# Mutating an antibody Fv against pig liver fatty acid-binding protein

The target was pig (Sus scrofa) liver fatty acid-binding protein, a small intracellular lipid carrier. The site combined a helical region with neighbouring strands and loops.

Target sequence: MNFSGKYQVQSQENFEAFMKAVGLPDELIQKGKDIKGTSEIVQNGKHFKLTITTGSKVVQNEFTLGEECEMETLTGEKVKTVVQLEGDNKLVTTFKGIKSVTELNGDIITSTMTLGDIVFKRISKRI

Starting Fv: VH: QVQLVQSGAEVKKPGASVKVSCKAFGYTFSAYYMHWVRQAPGQGLEWVGWIFPEDGETNYAQKFQGRVTMTRDTSISTAYMELSRLRSDDTAVYYCARDFPLSDALGIWGQGTMVTVSS VL: DIQMTQSPSSVSASVGDRVTIACRASESISKYLNWYQQRPGKAPQLLIYAATYLHSGVPSRFSGSGSGTDFTLTINSLQPEDFATYYCQQYYDDSYTFGGGTKLEIK

This is the structural model for those sequences.
Amino acid sequence: MNFSGKYQVQSQENFEAFMKAVGLPDELIQKGKDIKGTSEIVQNGKHFKLTITTGSKVVQNEFTLGEECEMETLTGEKVKTVVQLEGDNKLVTTFKGIKSVTELNGDIITSTMTLGDIVFKRISKRI
Amino acid sequence: QVQLVQSGAEVKKPGASVKVSCKAFGYTFSAYYMHWVRQAPGQGLEWVGWIFPEDGETNYAQKFQGRVTMTRDTSISTAYMELSRLRSDDTAVYYCARDFPLSDALGIWGQGTMVTVSS
Amino acid sequence: DIQMTQSPSSVSASVGDRVTIACRASESISKYLNWYQQRPGKAPQLLIYAATYLHSGVPSRFSGSGSGTDFTLTINSLQPEDFATYYCQQYYDDSYTFGGGTKLEIK
């Protein structure tokens, strides 16, 4: 399964509640809540480059499956995590109390982020 | 409503131990780090340590290593801080405070528990 | 441990004034700095995190700036409820060190 491609956000659920719970500042929540962003994934074997564009803000991250990496958040903070591939189509990582699952089926990516009982869901389509 | 409710004031003699409780309401207790911060009368804030309730992992300020123990009971959403071999300079208000995952900022605070150590 | 030095230790000001409070780290902490407000007899409350972002519900007259070792909290047009003690805290490393505090008193 190859995740490479450009993706356009189609829908999202619980953006404000989730982002507030994880500590994203209100300024960034308000700027981002109505923006249908894009992402680009470049996969080469186990190596991934992710570029997430939300309006004028661009966040780039790079990781290798199974290896500890340092990722930059929307507030510019750096965090350490490990991304694993489950099955052939799910990227799974955990950071503090947050579990992130990104699942590719055909041209659709479903991203789910869970913190306690709060579940954020984003659906994006390959363009 | 998210809140933290702490146990009541304690008066202890030097050499004793004290155990302060902090009960969480309105959120998934196990998913967030819980910090403890103290403040001696008329003094500033001093970080004591944190516990991650999911797995019980702890990290203590070096000053308190060997005297502080942080525990939790996830079935009743309660964190505990125990301080042993008390001295008069341990007299302080002890706060629990919950962080946020992306910022380590202490956004939710308990009301504080006064611990007085006197002969 | 990273030491955090606040200055001044106290300041007297009037309603409507602009006040600036400084916090200096003993080594670079990037932007990993929080500001807290503590009113007399109350628990601290988060004001600012990541050096510059206002916590939910914090009035816009508060602002934070700085990175590296030198940080500033600014309060524009002081209100009666702003007379309190202010603390910075670094979260760059696992020591989570607070500054000594700055007491803001009514003149």

The site comprised target residues A21 to L28, T73 and T75 to V79, F95 to I98, and L115 to D117. Numbering runs sequentially along each chain, without an antibody numbering scheme. All structures and binding effects here were computed, and would need experiments to confirm them. Each step was compared with the baseline, the best design up to that point.

## Step 1: heavy-chain S103G

With heavy-chain S103G, predicted binding weakened sharply. The serine, in CDR-H3, had only grazed target E77, yet the glycine variant could not be placed reliably on the target. Added loop flexibility may have mattered more than the lost contact.

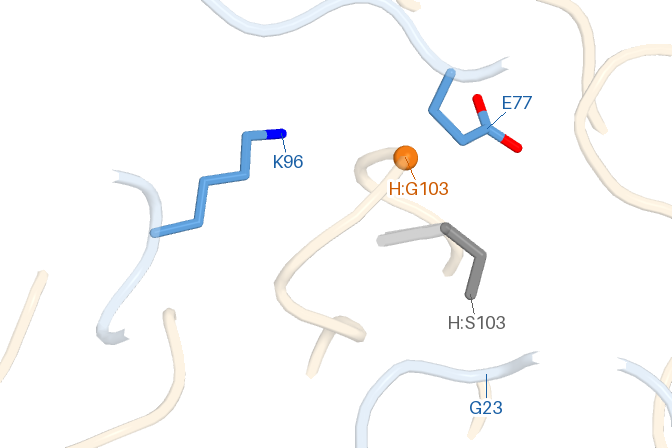
Heavy-chain S103G, with the old side chain gray, the new residue orange, and target G23, E77 and K96 blue. Dashes in these pictures mark polar contacts in a single prediction; only those that persist from model to model count as bonds in the text.

## Step 2: heavy-chain L102Y

Versus the baseline, heavy-chain L102Y was predicted to bind far worse. The leucine had packed against target V22 and T73, with a main-chain hydrogen bond to V22. Tyrosine gave no trustworthy complex, perhaps because its ring was too bulky for that space.

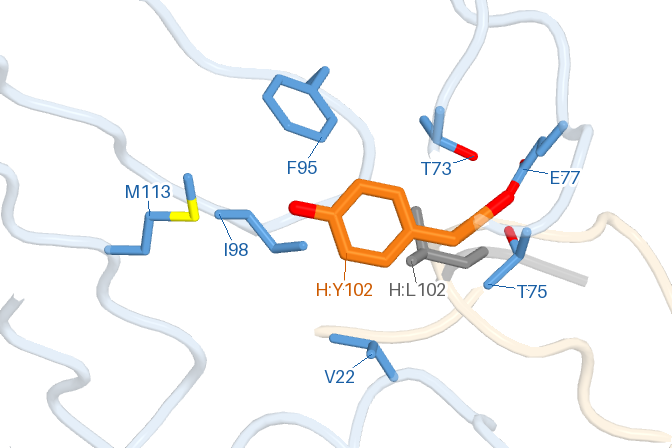
Heavy-chain L102Y among target V22, T73, F95 and I98.

## Step 3: heavy-chain S103P

Modelling suggested that, with heavy-chain S103P, the Fv gained affinity. Where serine had brushed target E77, proline rested against target G23. Since glycine had done the opposite, I inferred that restricting the backbone helped hold CDR-H3 in its binding shape. This became the baseline.

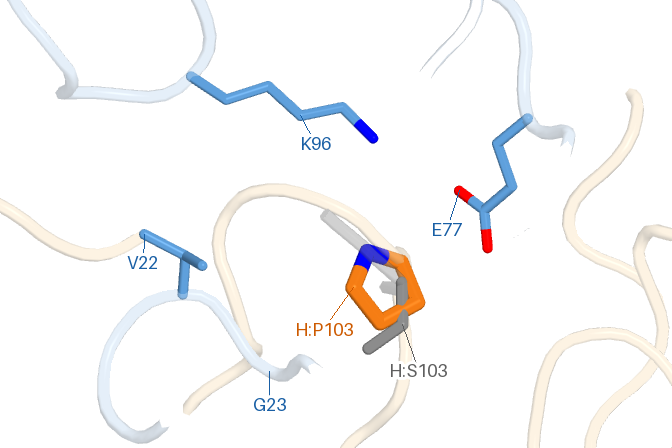
Heavy-chain S103P with target V22, G23, E77 and K96.

## Step 4: heavy-chain D104S

The heavy-chain D104S variant, modelled on the target, seemed about as good a binder as the baseline. The CDR-H3 salt bridge to target K96 became a hydrogen bond, and heavy-chain L102 reached target I98, although light-chain Y91 lost target E77. The charge looked dispensable, but the baseline stayed unchanged.

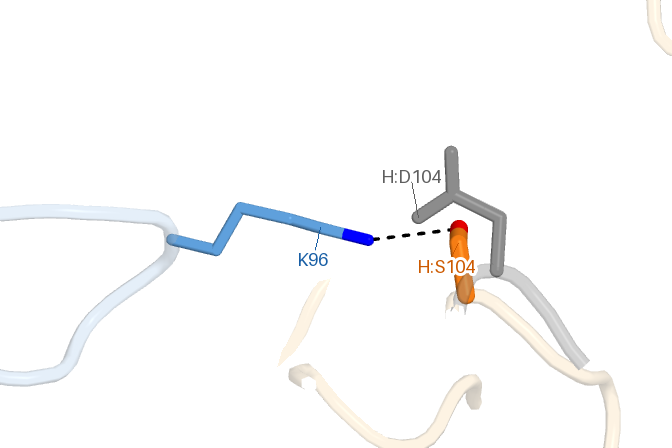
Heavy-chain D104S beside target K96.

## Step 5: heavy-chain A31E

For heavy-chain A31E, binding was expected to be weaker than the baseline's. Both side chains at this CDR-H1 position merely skimmed target K96, G97, L115 and G116, so the new carboxylate found no steady partner. Nearby, heavy-chain T28 lost its hydrogen bond to the target D117 backbone, which may have contributed.

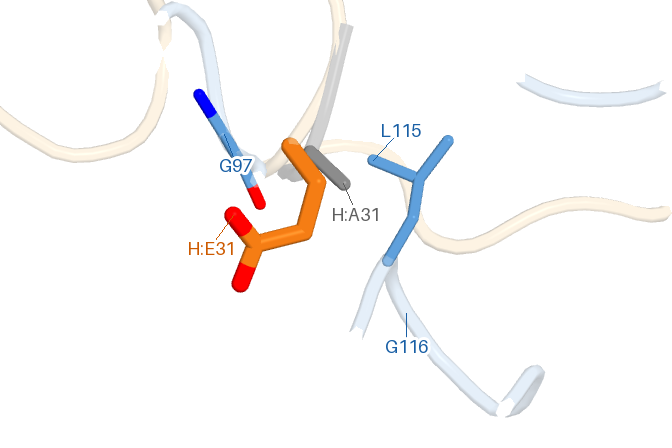
Heavy-chain A31E near target G97, L115 and G116.

## Step 6: heavy-chain D104S and light-chain D93T

Predicted affinity with heavy-chain D104S and light-chain D93T was probably compromised. Serine again replaced the salt bridge to target K96 with a hydrogen bond, while light-chain position 93, in CDR-L3, made no lasting contact before or after. D104S alone had been neutral, which pointed tentatively to an indirect effect of D93T or the pairing.

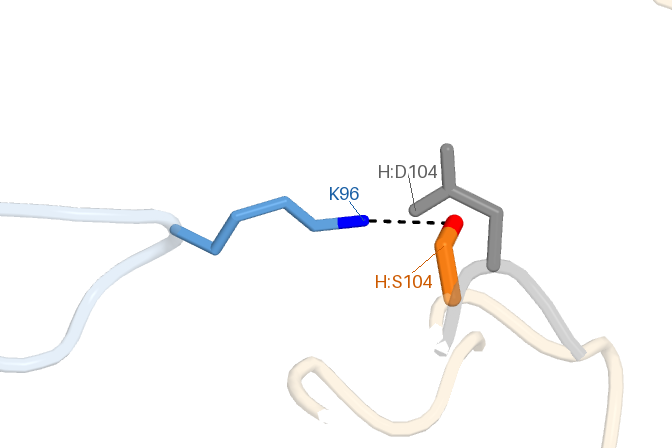
Heavy-chain D104S in the double mutant, with target K96.

## Step 7: heavy-chain P101M

With heavy-chain P101M, computed binding fell steeply. This CDR-H3 proline had contacted target V22, K96, I98 and L115, tying together three segments of the site. Methionine yielded no reliable binding mode; a long, flexible side chain presumably could not reproduce the ring's compact fit.

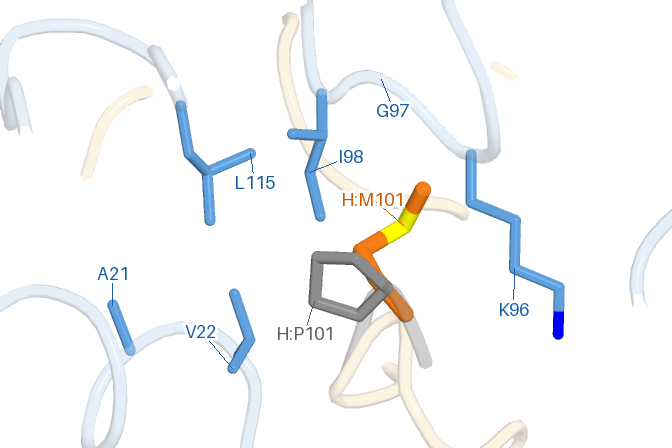
Heavy-chain P101M among target V22, K96, I98 and L115.

## Step 8: heavy-chain F52S and light-chain Y32S

Against the baseline, heavy-chain F52S with light-chain Y32S bound worse in the model. The CDR-H2 phenylalanine had covered target G97, and the CDR-L1 tyrosine had lain against target E77 while hydrogen-bonding to the K78 backbone. The serines kept only a glancing contact with E77. Either missing ring could have been responsible.

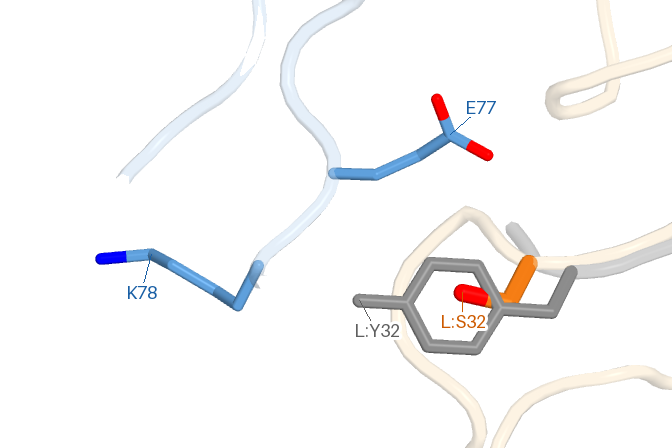
Light-chain Y32S with target E77 and K78.

## Step 9: light-chain A50K and S56Y

Modelling indicated that light-chain A50K and S56Y, both in CDR-L2, together cost affinity. Alanine had scarcely reached target E77, whereas lysine formed a salt bridge with it and bonded to the target T75 backbone. Tyrosine traded serine's hydrogen bond to target D26 for packing against K20. However, heavy-chain P101 lost its contact with target I98 and its hydrogen bond to K96, so the peripheral gains may have disturbed the centre.

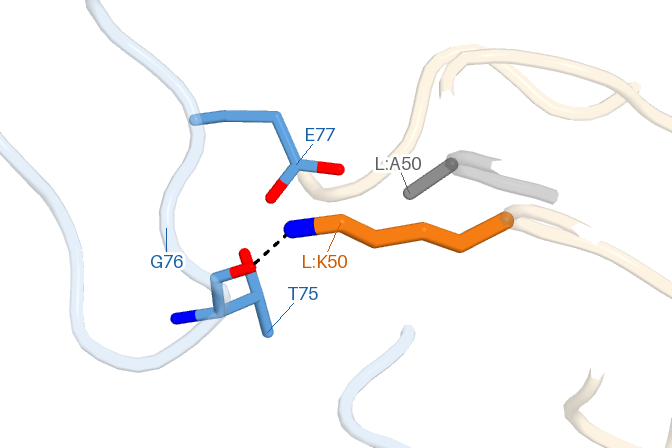
Light-chain A50K with target T75, G76 and E77.

## Step 10: heavy-chain F100W

The modelled heavy-chain F100W variant appeared to be a weaker binder. Tryptophan kept this CDR-H3 position's contacts with target V22 and G23 and added A21. Hydrogen bonds from heavy-chain T28 to target D117 and light-chain S56 to target D26 disappeared, suggesting that the larger ring shifted the Fv.

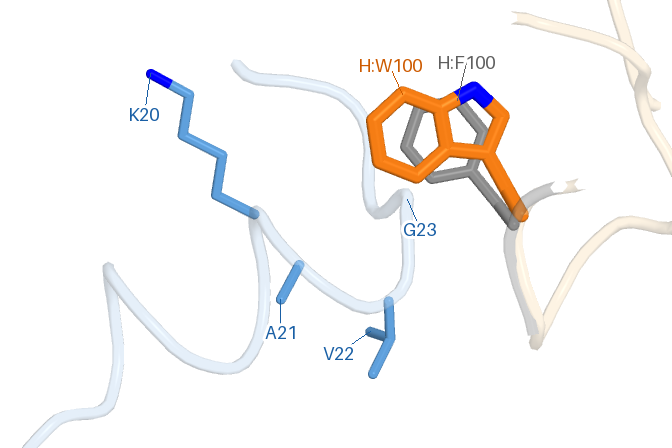
Heavy-chain F100W beside target K20, A21, V22 and G23.

## Step 11: heavy-chain Y32T and light-chain Y91N

For heavy-chain Y32T with light-chain Y91N, expected binding was far below the baseline's. The first tyrosine, in CDR-H1, had leaned on target L115; the second, in CDR-L3, had packed against and hydrogen-bonded to target E77. No dependable complex emerged, and the two effects could not be separated.

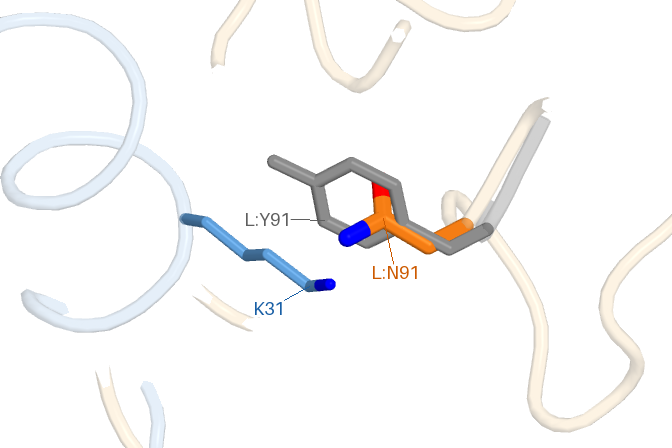
Light-chain Y91N with target K31, showing the old binder overlaid on the new pose.

## Step 12: heavy-chain F100Q and D104S

Predicted affinity with heavy-chain F100Q and D104S was improved. Glutamine kept phenylalanine's contact with target G23 but released V22, and serine gave up the salt bridge to target K96. Heavy-chain P103 now settled against target T75 and E77, as though the loop had reseated. Because D104S alone had been neutral, the gain likely required F100Q, alone or in combination. Both were carried forward.

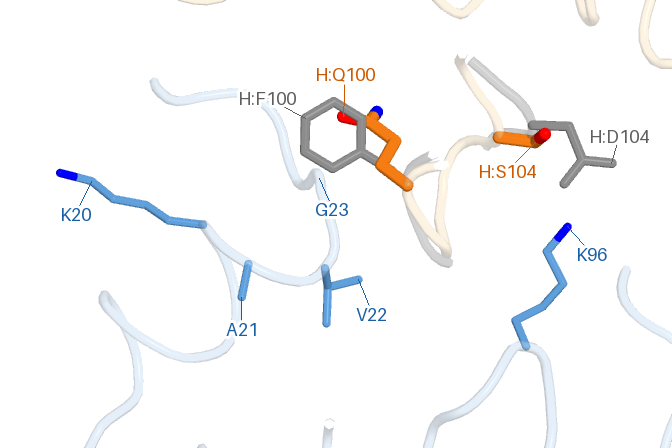
Heavy-chain F100Q and D104S with target V22, G23 and K96.

## Step 13: heavy-chain D99E

With heavy-chain D99E, predicted binding strengthened. The CDR-H3 aspartate had hardly reached target K96; glutamate packed against it and formed a salt bridge, plausibly thanks to its extra methylene. Heavy-chain L102 also gained target I98, and light-chain S56 bonded to target D26. This became the baseline.

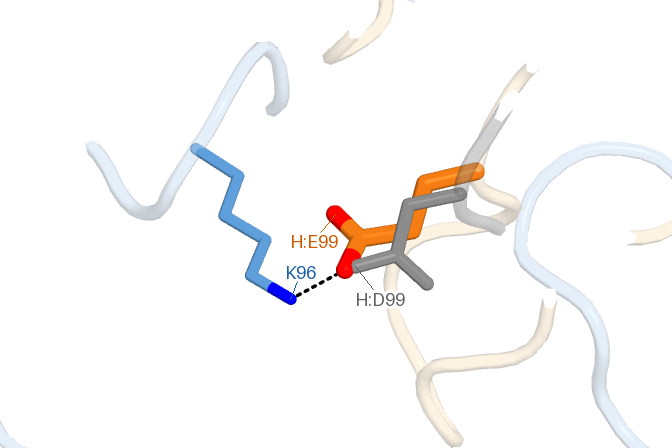
Heavy-chain D99E beside target K96.

## Step 14: light-chain K31N

Compared with the baseline, light-chain K31N was computed to bind worse. The CDR-L1 lysine had hydrogen-bonded to the target T75 backbone, and asparagine was apparently too short to do so. Heavy-chain L102 and P103 also lost target I98 and E77, respectively.

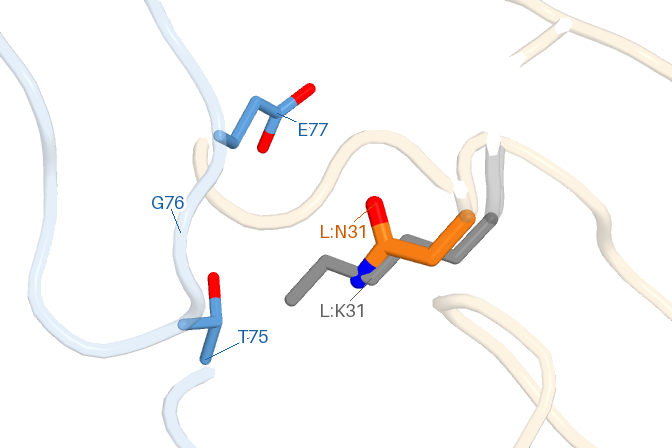
Light-chain K31N near target T75, G76 and E77.

## Step 15: heavy-chain Y32F

Modelling suggested that the Fv lost affinity with heavy-chain Y32F. Both rings lay against target L115, and the hydroxyl had no steady target partner, so local contacts did not explain the result. Elsewhere, heavy-chain L102 lost target I98, and light-chain S56 lost target D26.

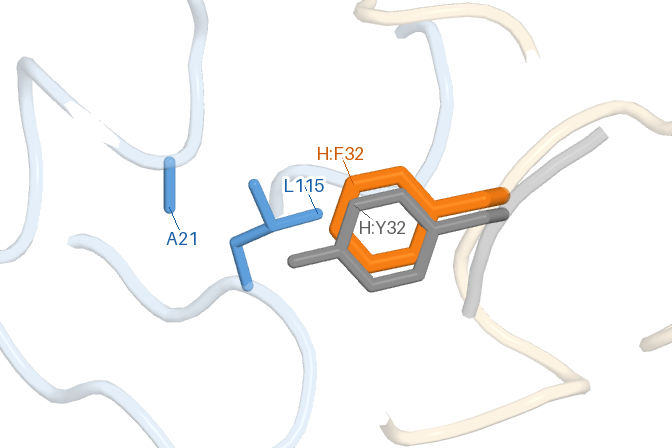
Heavy-chain Y32F with target A21 and L115.

## Step 16: heavy-chain Q100W

The heavy-chain Q100W variant, modelled in complex, looked like a weaker binder. Tryptophan added target V22 to glutamine's G23 contact, but heavy-chain L102 stopped packing against V22, and heavy-chain P103 left target T75 and E77. As in step 10, bulk here seemed to come at other residues' expense.

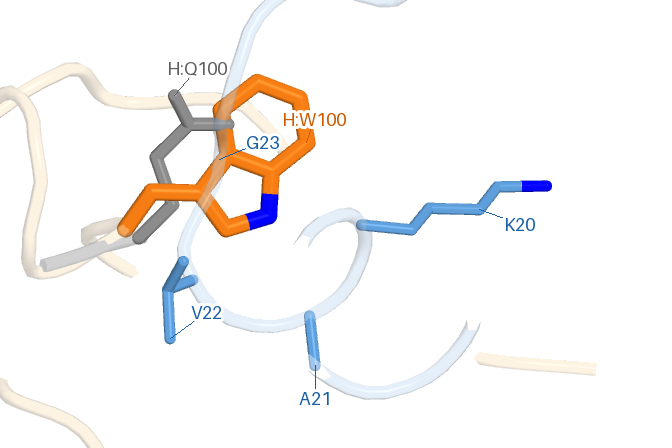
Heavy-chain Q100W beside target K20, A21, V22 and G23.

## Step 17: heavy-chain P101V

For heavy-chain P101V, binding was expected to be weaker than the baseline's. Valine retained all of proline's partners and added target F95, plus backbone hydrogen bonds to target V22 and K96. Yet heavy-chain F52, L102 and P103 lost target G97, I98 and T75, respectively. Together with the methionine result, this suggested that proline's shape positioned the surrounding interface.

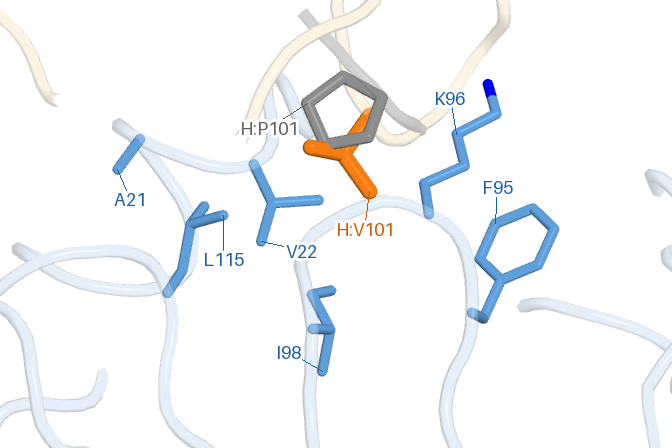
Heavy-chain P101V among target V22, F95, K96, I98 and L115.

## The final design and what this target wants

The best design came from step 13 and carried heavy-chain D99E, F100Q, S103P and D104S, all in CDR-H3. It was predicted to bind far better than the starting Fv, with a confidently modelled interface.

Final Fv: VH: QVQLVQSGAEVKKPGASVKVSCKAFGYTFSAYYMHWVRQAPGQGLEWVGWIFPEDGETNYAQKFQGRVTMTRDTSISTAYMELSRLRSDDTAVYYCAREQPLPSALGIWGQGTMVTVSS VL: DIQMTQSPSSVSASVGDRVTIACRASESISKYLNWYQQRPGKAPQLLIYAATYLHSGVPSRFSGSGSGTDFTLTINSLQPEDFATYYCQQYYDDSYTFGGGTKLEIK

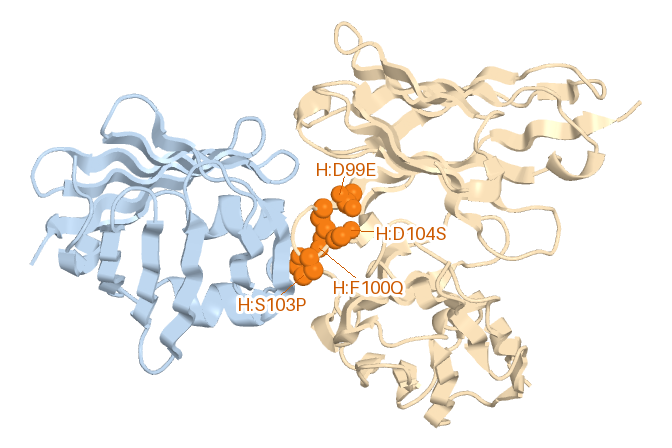
The whole final complex, with the target pale blue, the binder pale orange, and side chains that differ from the start as orange spheres.

The predictions favoured a compact, constrained Pro-Leu-Pro at heavy-chain positions 101 to 103. The first two residues covered the largely hydrophobic patch of target V22, T73, F95, I98 and L115, and the third met T75 and E77. Around this core, they favoured glutamate at heavy-chain 99 to reach target K96, and glutamine at 100 paired with serine at 104.

At the rim, they favoured keeping heavy-chain Y32 against target L115 and the long light-chain K31 bonded to the target T75 backbone. Paired mutations gave less direct support for the aromatics light-chain Y32 and Y91 around target E77, and heavy-chain F52 over target G97.

On the heavy chain, the predictions argued against glutamate at 31, tryptophan at 100, replacing P101, tyrosine at 102 and glycine at 103. More generally, extra contacts at a mutated residue were a poor guide to predicted affinity when the rest of the interface gave up its own.